Mutations in a nanobody directed at an ATP synthase delta/epsilon subunit domain

The target was the ATP synthase F1 complex delta/epsilon subunit N-terminal domain-containing protein from the Parcubacteria group, with the sequence: MNTEKTTVTTTGRVIVGRVPDLKVVVRDREGVLYEGVAQSVTSYNTTGEFDILPLHANFISIITGKIIIRSEGISARTIQLQTGILKVSENTVEVYLGILR

The starting binder was a nanobody (VHH) of 125 residues: QVQLQESGGGLVQPGGSLRLSCAASGFTDNILVMGWFRQAPGKEREFVAASALFASTRNYADSVKGRFTISTDNAKNTVYLQMNSLNSGDTAVYYCAAGDGTGRSLRNPEKYDYWGQGTQVTVSS

Predicted complex (target, then binder):
């Protein structure tokens, strides 16, 4: 069934329709290097590996190592970095590369 | 491991056009940017053009701006270079390059981890 309706009853939360994909934007000084939608984003900070899923709460972190972007129907896309800033708001993950050097 | 394969080079008259292609194959899930460099005999390799594969960011050397256009097919990890209004100064071996998004400039060859073998473009009457 290709229904857009999904109900989640844990903690009383109800989702009607399809859960929207994350919007992901990765940029540096020269502009946007990646723009697209994703089902998840994985990255790393001083506490270790973390995942951002759709409808994630607001969040900001310094990140290192890499970012893994997972989208439906394609191989995961990995972006290497030394240090960056990752910000989540309004179902959007923004990444700023090239913070130092 | 990533392999880059250029095609489309050749001999052309001044004022003519060529379209170069470069396809990336292998483990390409890290590739974010692709571009073109060229090297004429007796000269250093120079930047020509580059593009983000998954965004609209493009960069061109001043010497080719307005005459060359880079475009991408991100589903195929392929970049194209449409070269118009060619002149003798465009004669060179053209190298495709691909990189994984370090934060260095698109013009900097160190941004690119993988390089093709090159394709000759010759502009002569």
């Amino acid at each position: 069934m290709n229904t857009e309706k999904t109900t989640v009853t844990t903690t009383g939360r109800v989702i009607v329709g399809r859960v929207p994909d994350l919007k992901v934007v990765v940029r540096d000084r020269e502009g946007v290097l990646y723009e697209g939608v994703a089902q998840s984003v994985t990255s790393y900070n001083t506490t270790g590996e973390f995942d951002i899923l759709p409808l994630h709460a607001n969040f900001i972190s310094i990140i290192t190592g890499k970012i893994i972007i997972r989208s439906e129907g394609i191989s995961a896309r990995t972006i290497q970095l030394q240090t960056g800033i990752l910000k989540v708001s309004e179902n959007t993950v923004e990444v700023y590369l090239g913070i130092l050097r | 491991q990533v392999q880059l394969q250029e095609s489309g080079g050749g001999l052309v008259q001044p004022g003519g056009s060529l379209r170069l292609s470069c396809a990336a194959s292998g483990f390409t899930d890290n590739i974010l940017v692709m571009g073109w460099f060229r090297q004429a005999p007796g000269k250093e390799r120079e930047f020509v053009a580059a593009s983000a594969l998954f965004a609209s960011t493009r960069n061109y050397a001043d010497s080719v701006k307005g005459r060359f256009t880079i475009s991408t097919d991100n589903a195929k990890n392929t970049v194209y270079l449409q070269m118009n209004s060619l002149n003798s100064g465009d004669t060179a071996v053209y190298y495709c390059a691909a990189g994984d998004g370090t934060g260095r400039s698109l013009r900097n060859p160190e941004k690119y981890d993988y390089w093709g073998q090159g394709t000759q473009v010759t502009v002569s009457s």

The site comprised two stretches of target strand, Leu33 to Glu35 and Arg77 to Ile79, together with the loops leading into them. At the outset, the binder's CDR1 lay against target Arg77 and Ile79, its CDR2 against Val32 to Glu35, and its CDR3 against Glu30. Residues are numbered sequentially along each chain, not by an antibody scheme. Every structure and binding effect described here was a computational prediction, not a measurement. Each trial was made from, and compared with, the best design up to that point, called the parent.

The first trial examined F54L, S105Q and L106E together, and the prediction was greatly reduced binding. In the parent, binder Phe54 in CDR2 rested on target Tyr34 and Arg77 and shared a backbone hydrogen bond with Glu35, while Ser105 and Leu106 in CDR3 both hydrogen-bonded to target Glu30. The variant could not be placed reliably on the target. Losing an aromatic ring and bringing a carboxylate close to Glu30 were both plausible costs, but the trial could not separate them.

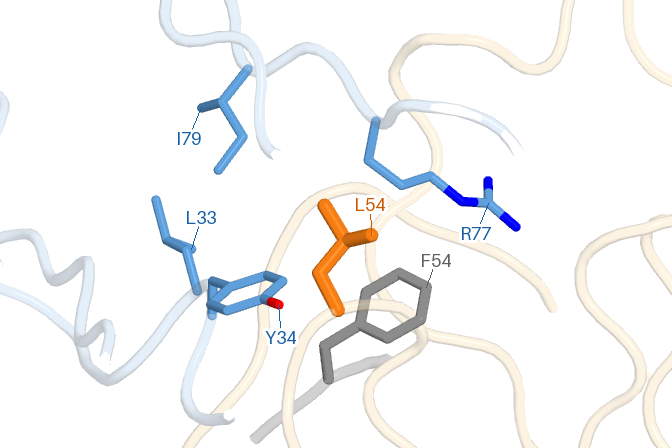
F54L is shown with target Leu33, Tyr34, Arg77 and Ile79; in the close-ups the old side chain is gray, the new one orange and the target's residues blue. The close-ups each come from a single predicted structure, whose polar contacts are dashed; some don't hold up in repeat predictions, and the text doesn't count them.

In the second trial, the N30S variant was expected to bind on a par with the parent. Binder Asn30 in CDR1 only grazed target Arg77, Thr78 and Gln80, and serine still grazed the first two. Exchanging small polar side chains at so loose a contact apparently mattered little, and the parent was kept.

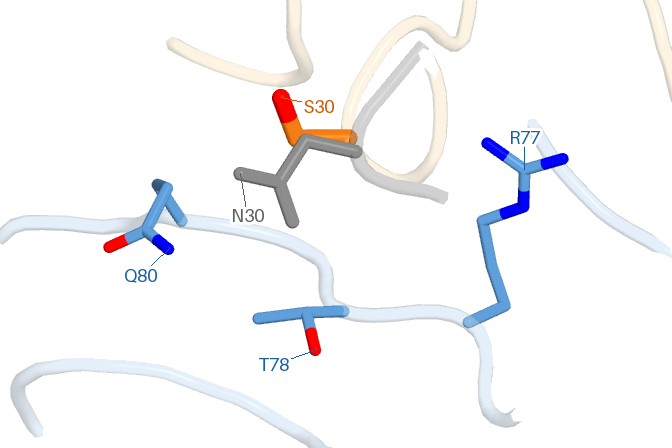
N30S is shown with target Arg77, Thr78 and Gln80.

Introducing F54Y, A55V and D100P in the third trial sharply lowered the predicted affinity. Binder Ala55 had sat against target Val32, Leu33 and Tyr34, next to the ring of Phe54, whereas Asp100 in CDR3 had no stable contact with the target. No dependable pose emerged. The added hydroxyl or the branched valine may have crowded the target strand, or proline may have reshaped CDR3, but none could be singled out.

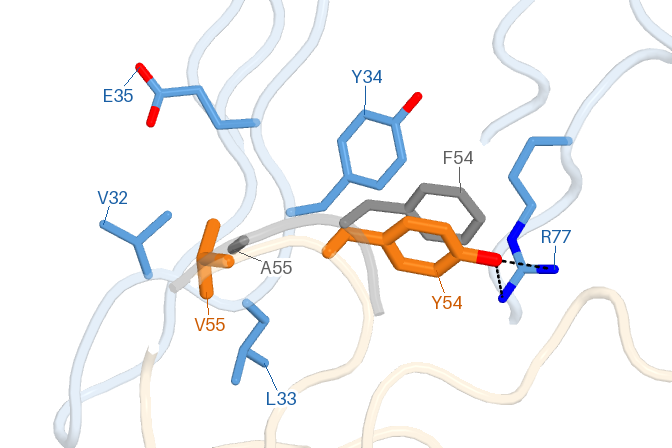
A55V and F54Y are shown with target Val32, Leu33, Tyr34, Glu35 and Arg77.

The fourth trial, S105K, was probably a neutral change for predicted binding. Lysine gave up the serine's hydrogen bond to target Glu30 and, despite its opposite charge, formed no lasting contact in return. The backbone hydrogen bonds from binder Asp29 to target Arg77 and from Leu106 to Glu30 also disappeared, while binder Arg104 settled against Glu30 and binder Asn77 bonded to target Arg77. These exchanges may have cancelled out, and the mutation was not retained.

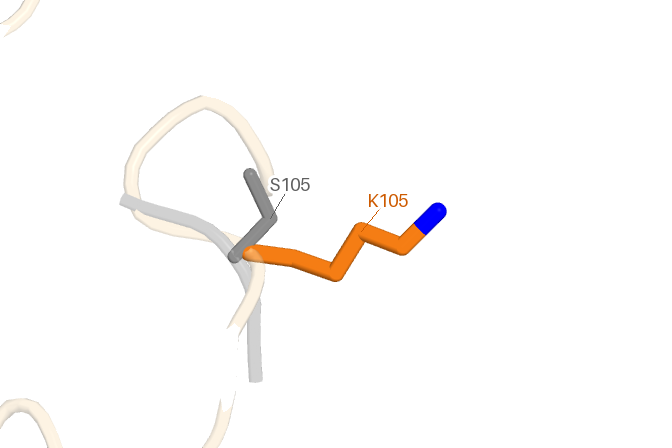
S105K is shown with the old binder laid onto the new pose, and no target residue is close enough to be drawn.

The binder with L106A, made in the fifth trial, was predicted to bind about as avidly as the parent. Alanine lost the leucine's side-chain contact with target Glu30 but preserved the backbone hydrogen bond to it. The large hydrophobic side chain therefore seemed to add little beside this charged residue. The parent again stood.

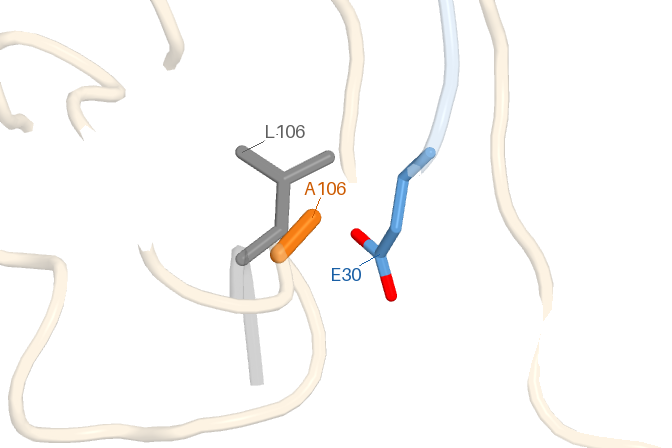
L106A is shown with target Glu30.

Variant A55G, modelled against the target in the sixth trial, showed a gain in affinity. Alanine had pressed against target Val32, Leu33 and Tyr34, whereas glycine made a backbone-to-backbone hydrogen bond with Leu33. Binder Ser56 gained a similar bond with Val32, and Thr57 came to rest on target Glu30 and Gly31. Removing the methyl group probably let CDR2 approach and pair with the target strand, helped by the wider range of backbone angles open to glycine. This variant became the parent.

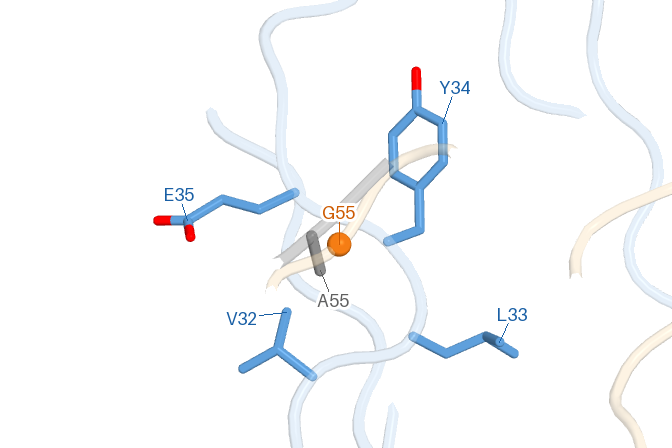
A55G is shown with target Val32, Leu33, Tyr34 and Glu35.

The seventh trial examined S56V, for which the prediction was severely reduced binding. Binder Ser56 had supplied one of the new backbone bonds, to target Val32, and with valine there was no credible pose. Valine can make the same backbone bond in principle, so its branched side chain may have been at odds with the local shape of CDR2.

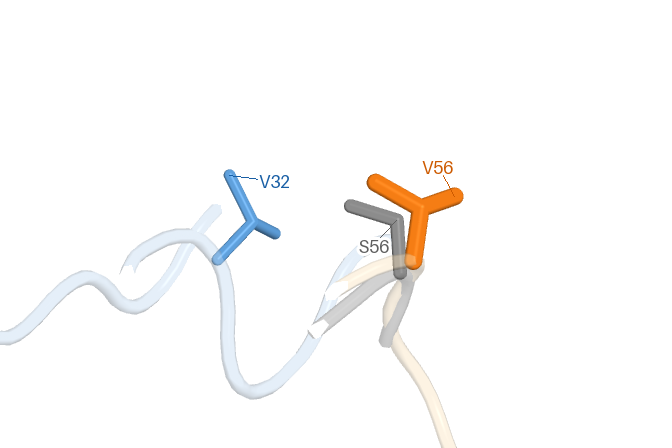
S56V is shown with target Val32.

In the eighth trial, the variant carrying T28S, D29Y and T57N was expected to bind far more weakly than the parent. Binder Thr28 had bonded through its backbone to target Arg77, and Asp29 had only skimmed Ser75 to Thr78. Thr57 had been more closely engaged, lying on target Glu30 and Gly31 and bonding to the Val32 backbone through both main chain and side chain. The variant had no reliable pose. Losing that threonine was a reasonable suspect, but so was putting a bulky tyrosine into CDR1.

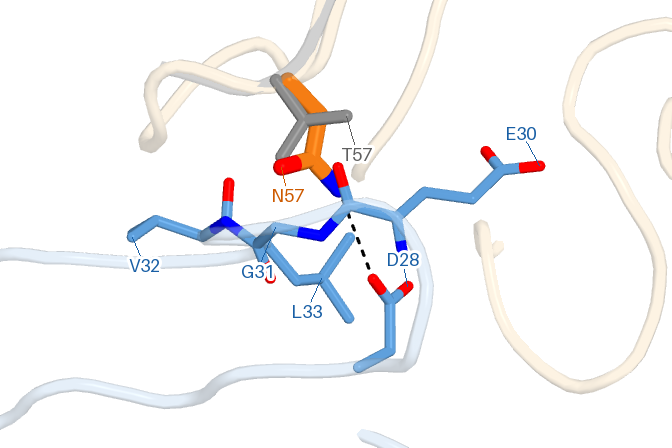
T57N is shown with target Asp28, Glu30, Gly31, Val32 and Leu33.

Introducing L32P in the ninth trial lowered the computed affinity drastically. Binder Leu32 in CDR1 had touched target Leu33 and Ile79, spanning hydrophobic side chains from both strands of the site. The proline variant could not be positioned with confidence. Proline has less reach and restricts the backbone, so it probably removed this bridge, distorted the loop, or both.

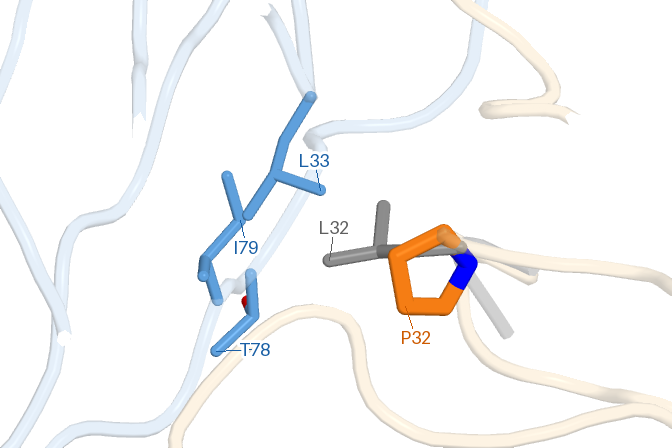
L32P is shown with target Leu33, Thr78 and Ile79.

The tenth trial, I31D, gave what was probably a much worse binder according to the prediction. In this parent, binder Ile31 made only glancing contact with target Arg77, yet aspartate left no trustworthy pose. The contacts did not explain so large an effect. The isoleucine may have supported the fold of CDR1, a role for which a small charged residue is poorly suited.

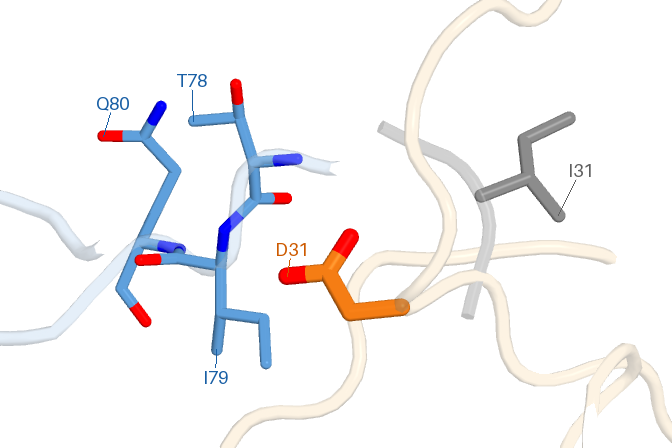
I31D is shown with target Thr78, Ile79 and Gln80, with the variant laid onto the earlier design's pose.

The binder with N59F, from the eleventh trial, was predicted to bind far less avidly than the parent. Binder Asn59 in CDR2 had hydrogen-bonded to target Glu30, and the variant yielded no convincing complex. A phenyl ring cannot replace that bond and would put nonpolar bulk beside a carboxylate, which may account for the loss.

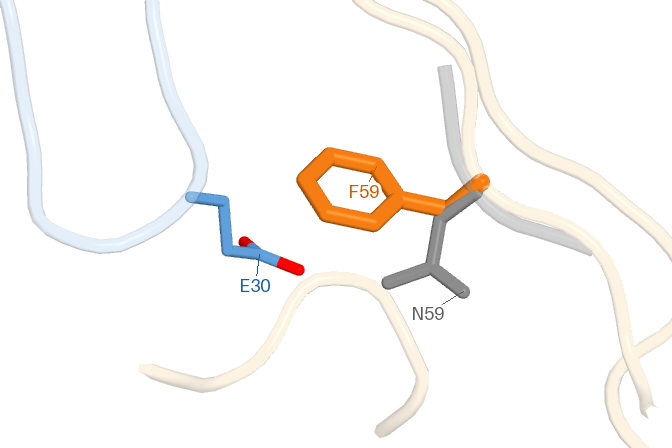
N59F is shown with target Glu30, with the variant laid onto the earlier design's pose.

Variant F54L, modelled on its own in the twelfth trial, showed a loss in affinity. Leucine kept the contacts with target Tyr34 and Arg77 and the backbone bond to Glu35. In CDR1, binder Thr28 lost its bond to Arg77 and Asn30 gained one to the Thr78 backbone. Since position 54 kept the same partners, the difference probably lay in the quality of packing, a flat aromatic ring suiting tyrosine and arginine better than a branched aliphatic chain.

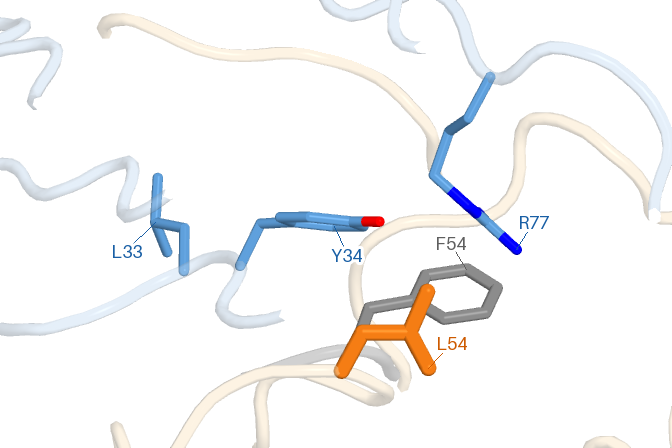
F54L is shown with target Leu33, Tyr34 and Arg77.

The thirteenth trial examined L106P, and the prediction was much reduced binding. Proline lost both the packing and the backbone hydrogen bond that leucine had made with target Glu30. Binder Leu32 and Ala52 also left target Leu33, and Ser56 lost its bond to Val32, although new contacts formed with target Ile74, Arg77 and Thr78. Alanine had been tolerated here in an earlier parent, so the likely cause lay in the backbone, which in proline is constrained and has no amide hydrogen to donate.

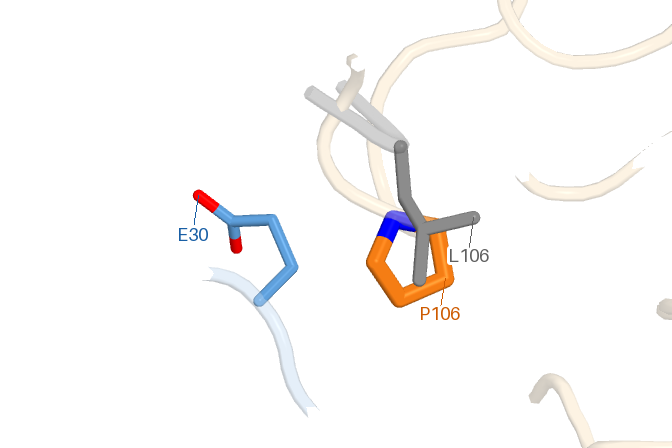
L106P is shown with target Glu30.

In the fourteenth trial, the S105D variant was expected to bind more weakly than the parent. Aspartate made no stable target contact, and the hydrogen bonds to target Glu30 from binder positions 59, 105 and 106 were all lost. New bonds from binder Asp29, Thr57 and Asn77 apparently did not compensate. Repulsion between the two carboxylates may have contributed, since lysine had also given up the serine's bond without a predicted penalty.

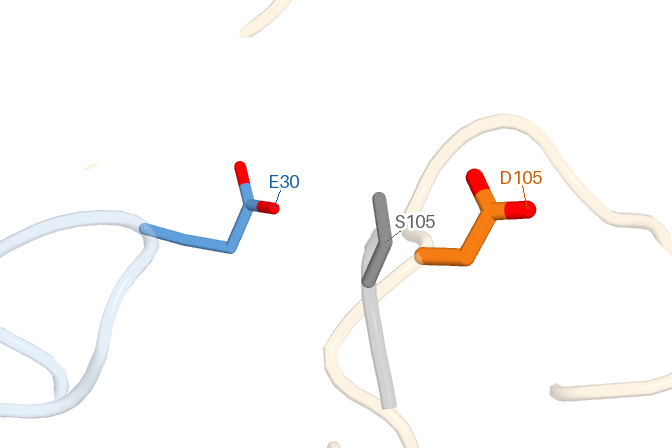
S105D is shown with target Glu30.

Introducing D29T in the fifteenth trial raised the predicted affinity. Where aspartate had only skimmed target Ser75 to Thr78, threonine made a backbone hydrogen bond to Arg77, while binder Thr28 lost its own. Binder Asn30 gained a bond to the target Thr78 backbone, and Thr102 moved from target Gln80 to Leu97. The benefit seemed to come from a reseating of CDR1 more than from any direct contact of the new side chain. The variant became the parent.

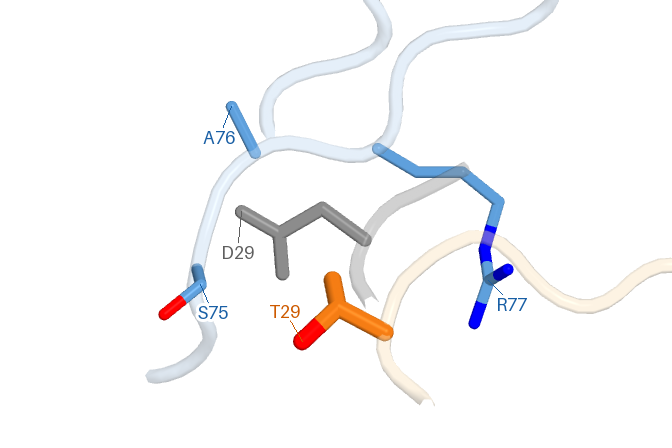
D29T is shown with target Ser75, Ala76 and Arg77.

The sixteenth trial, S105R, probably made a far worse binder in the model. Arginine only brushed target Glu30, to which serine had hydrogen-bonded. The contacts gained in the preceding trial by binder Thr29, Asn30 and Thr102 were lost, and other bonds to target Arg77 and Thr78 appeared. Neither positive residue tried at position 105 had thus formed a salt bridge. The contacts did not establish why arginine fared so much worse than lysine, and the two were tested in different parents.

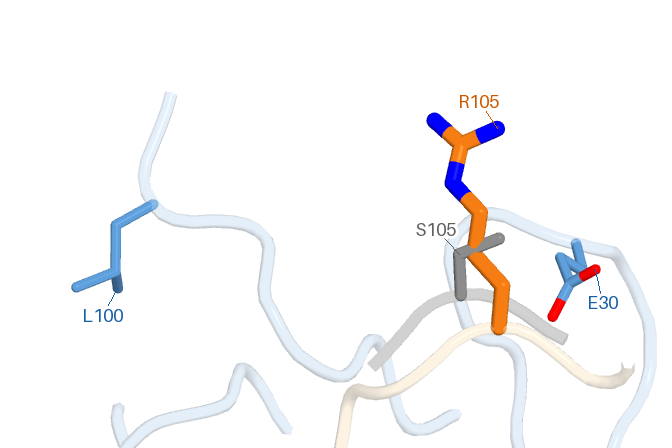
S105R is shown with target Glu30 and Leu100.

The binder with T28I, T29D and A52L, from the seventeenth trial, was predicted to bind more avidly than the parent. The pose shifted. Binder Ile28 lay against target Ser75 and Arg77, where threonine had lacked a stable contact, and the restored Asp29 exchanged the backbone bond to Arg77 for one with the Thr78 backbone. Leu52 in CDR2 touched target Leu33, as alanine had. Binder Phe54 additionally reached target Ile74, and Arg104 formed a salt bridge with target Asp28 and rested on Glu30. The bonds from binder Asn30 to Thr78 and Ser56 to Val32 were lost, as was the packing of Thr57 on Glu30. Greater hydrophobic contact and the new ion pair may have outweighed these losses, though no single mutation could be credited. All three were carried forward.

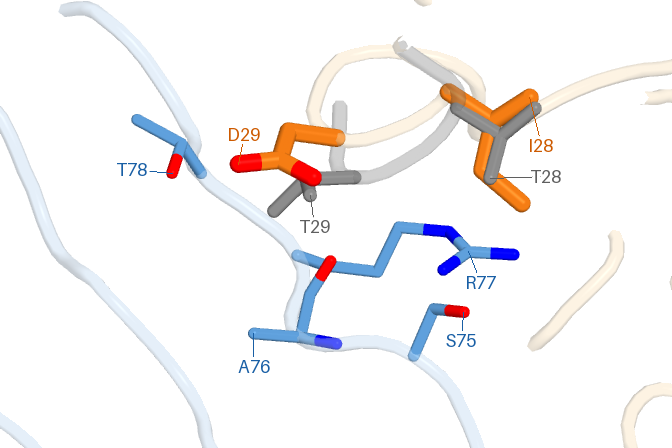
T29D and T28I are shown with target Ser75, Ala76, Arg77 and Thr78, with the old binder laid onto the new pose.

Variant L52G, modelled in the eighteenth trial, showed a large loss in affinity. Glycine lost the contact with target Leu33. Binder Arg104 also lost its contact with Leu33 and its bond to the Gly31 backbone, and Ile28 left target Ser75. A nonpolar side chain at position 52 therefore appeared to steady the wider interface, although this did not show that leucine was better than the original alanine. The parent was kept.

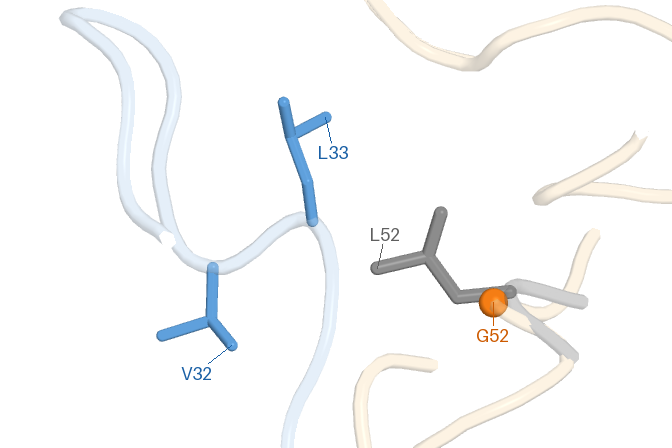
L52G is shown with target Val32 and Leu33.

The best design overall came from the seventeenth trial. It differed from the start by T28I, A52L and A55G, position 29 having returned to aspartate, and it was predicted to bind far better, with a confidently modelled interface. Its sequence was: QVQLQESGGGLVQPGGSLRLSCAASGFIDNILVMGWFRQAPGKEREFVAASLLFGSTRNYADSVKGRFTISTDNAKNTVYLQMNSLNSGDTAVYYCAAGDGTGRSLRNPEKYDYWGQGTQVTVSS

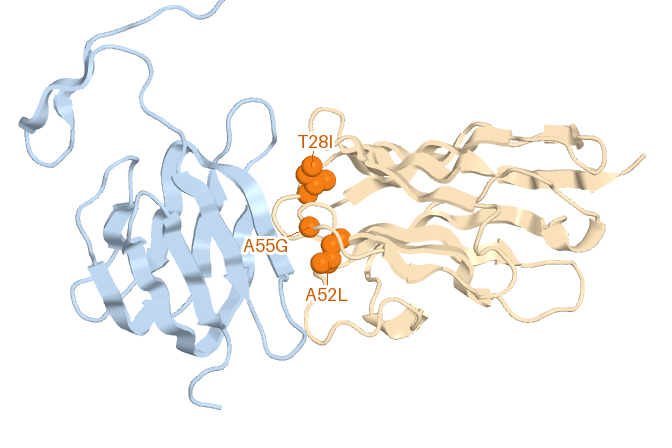
The whole final complex is shown with the target in pale blue, the binder in pale orange and the side chains that differ from the start as orange spheres.

Taken together, the predictions favored a binder that covered target Leu33, Tyr34, Ile79 and the flank of Arg77 with nonpolar side chains while hydrogen-bonding along the strands. Binder Leu32 bridged the two strands, position 52 needed a side chain against Leu33, and position 54 was better filled by phenylalanine than by leucine. Ile28 added contact with target Ser75 and Arg77, although it was never tested alone. The backbones of binder Asp29, Ile31 and Phe54 bonded to target Thr78, Arg77 and Glu35, respectively, and glycine was preferred to alanine at position 55. The acidic target loop was best met by polar partners, namely Arg104 at Asp28 and, in the parents where they were tested, Asn59, Ser105 and the backbone of residue 106 at Glu30. The predictions disfavored proline at binder positions 32 and 106, glycine at 52, valine at 56, phenylalanine at 59, aspartate at 31, and aspartate or arginine at 105.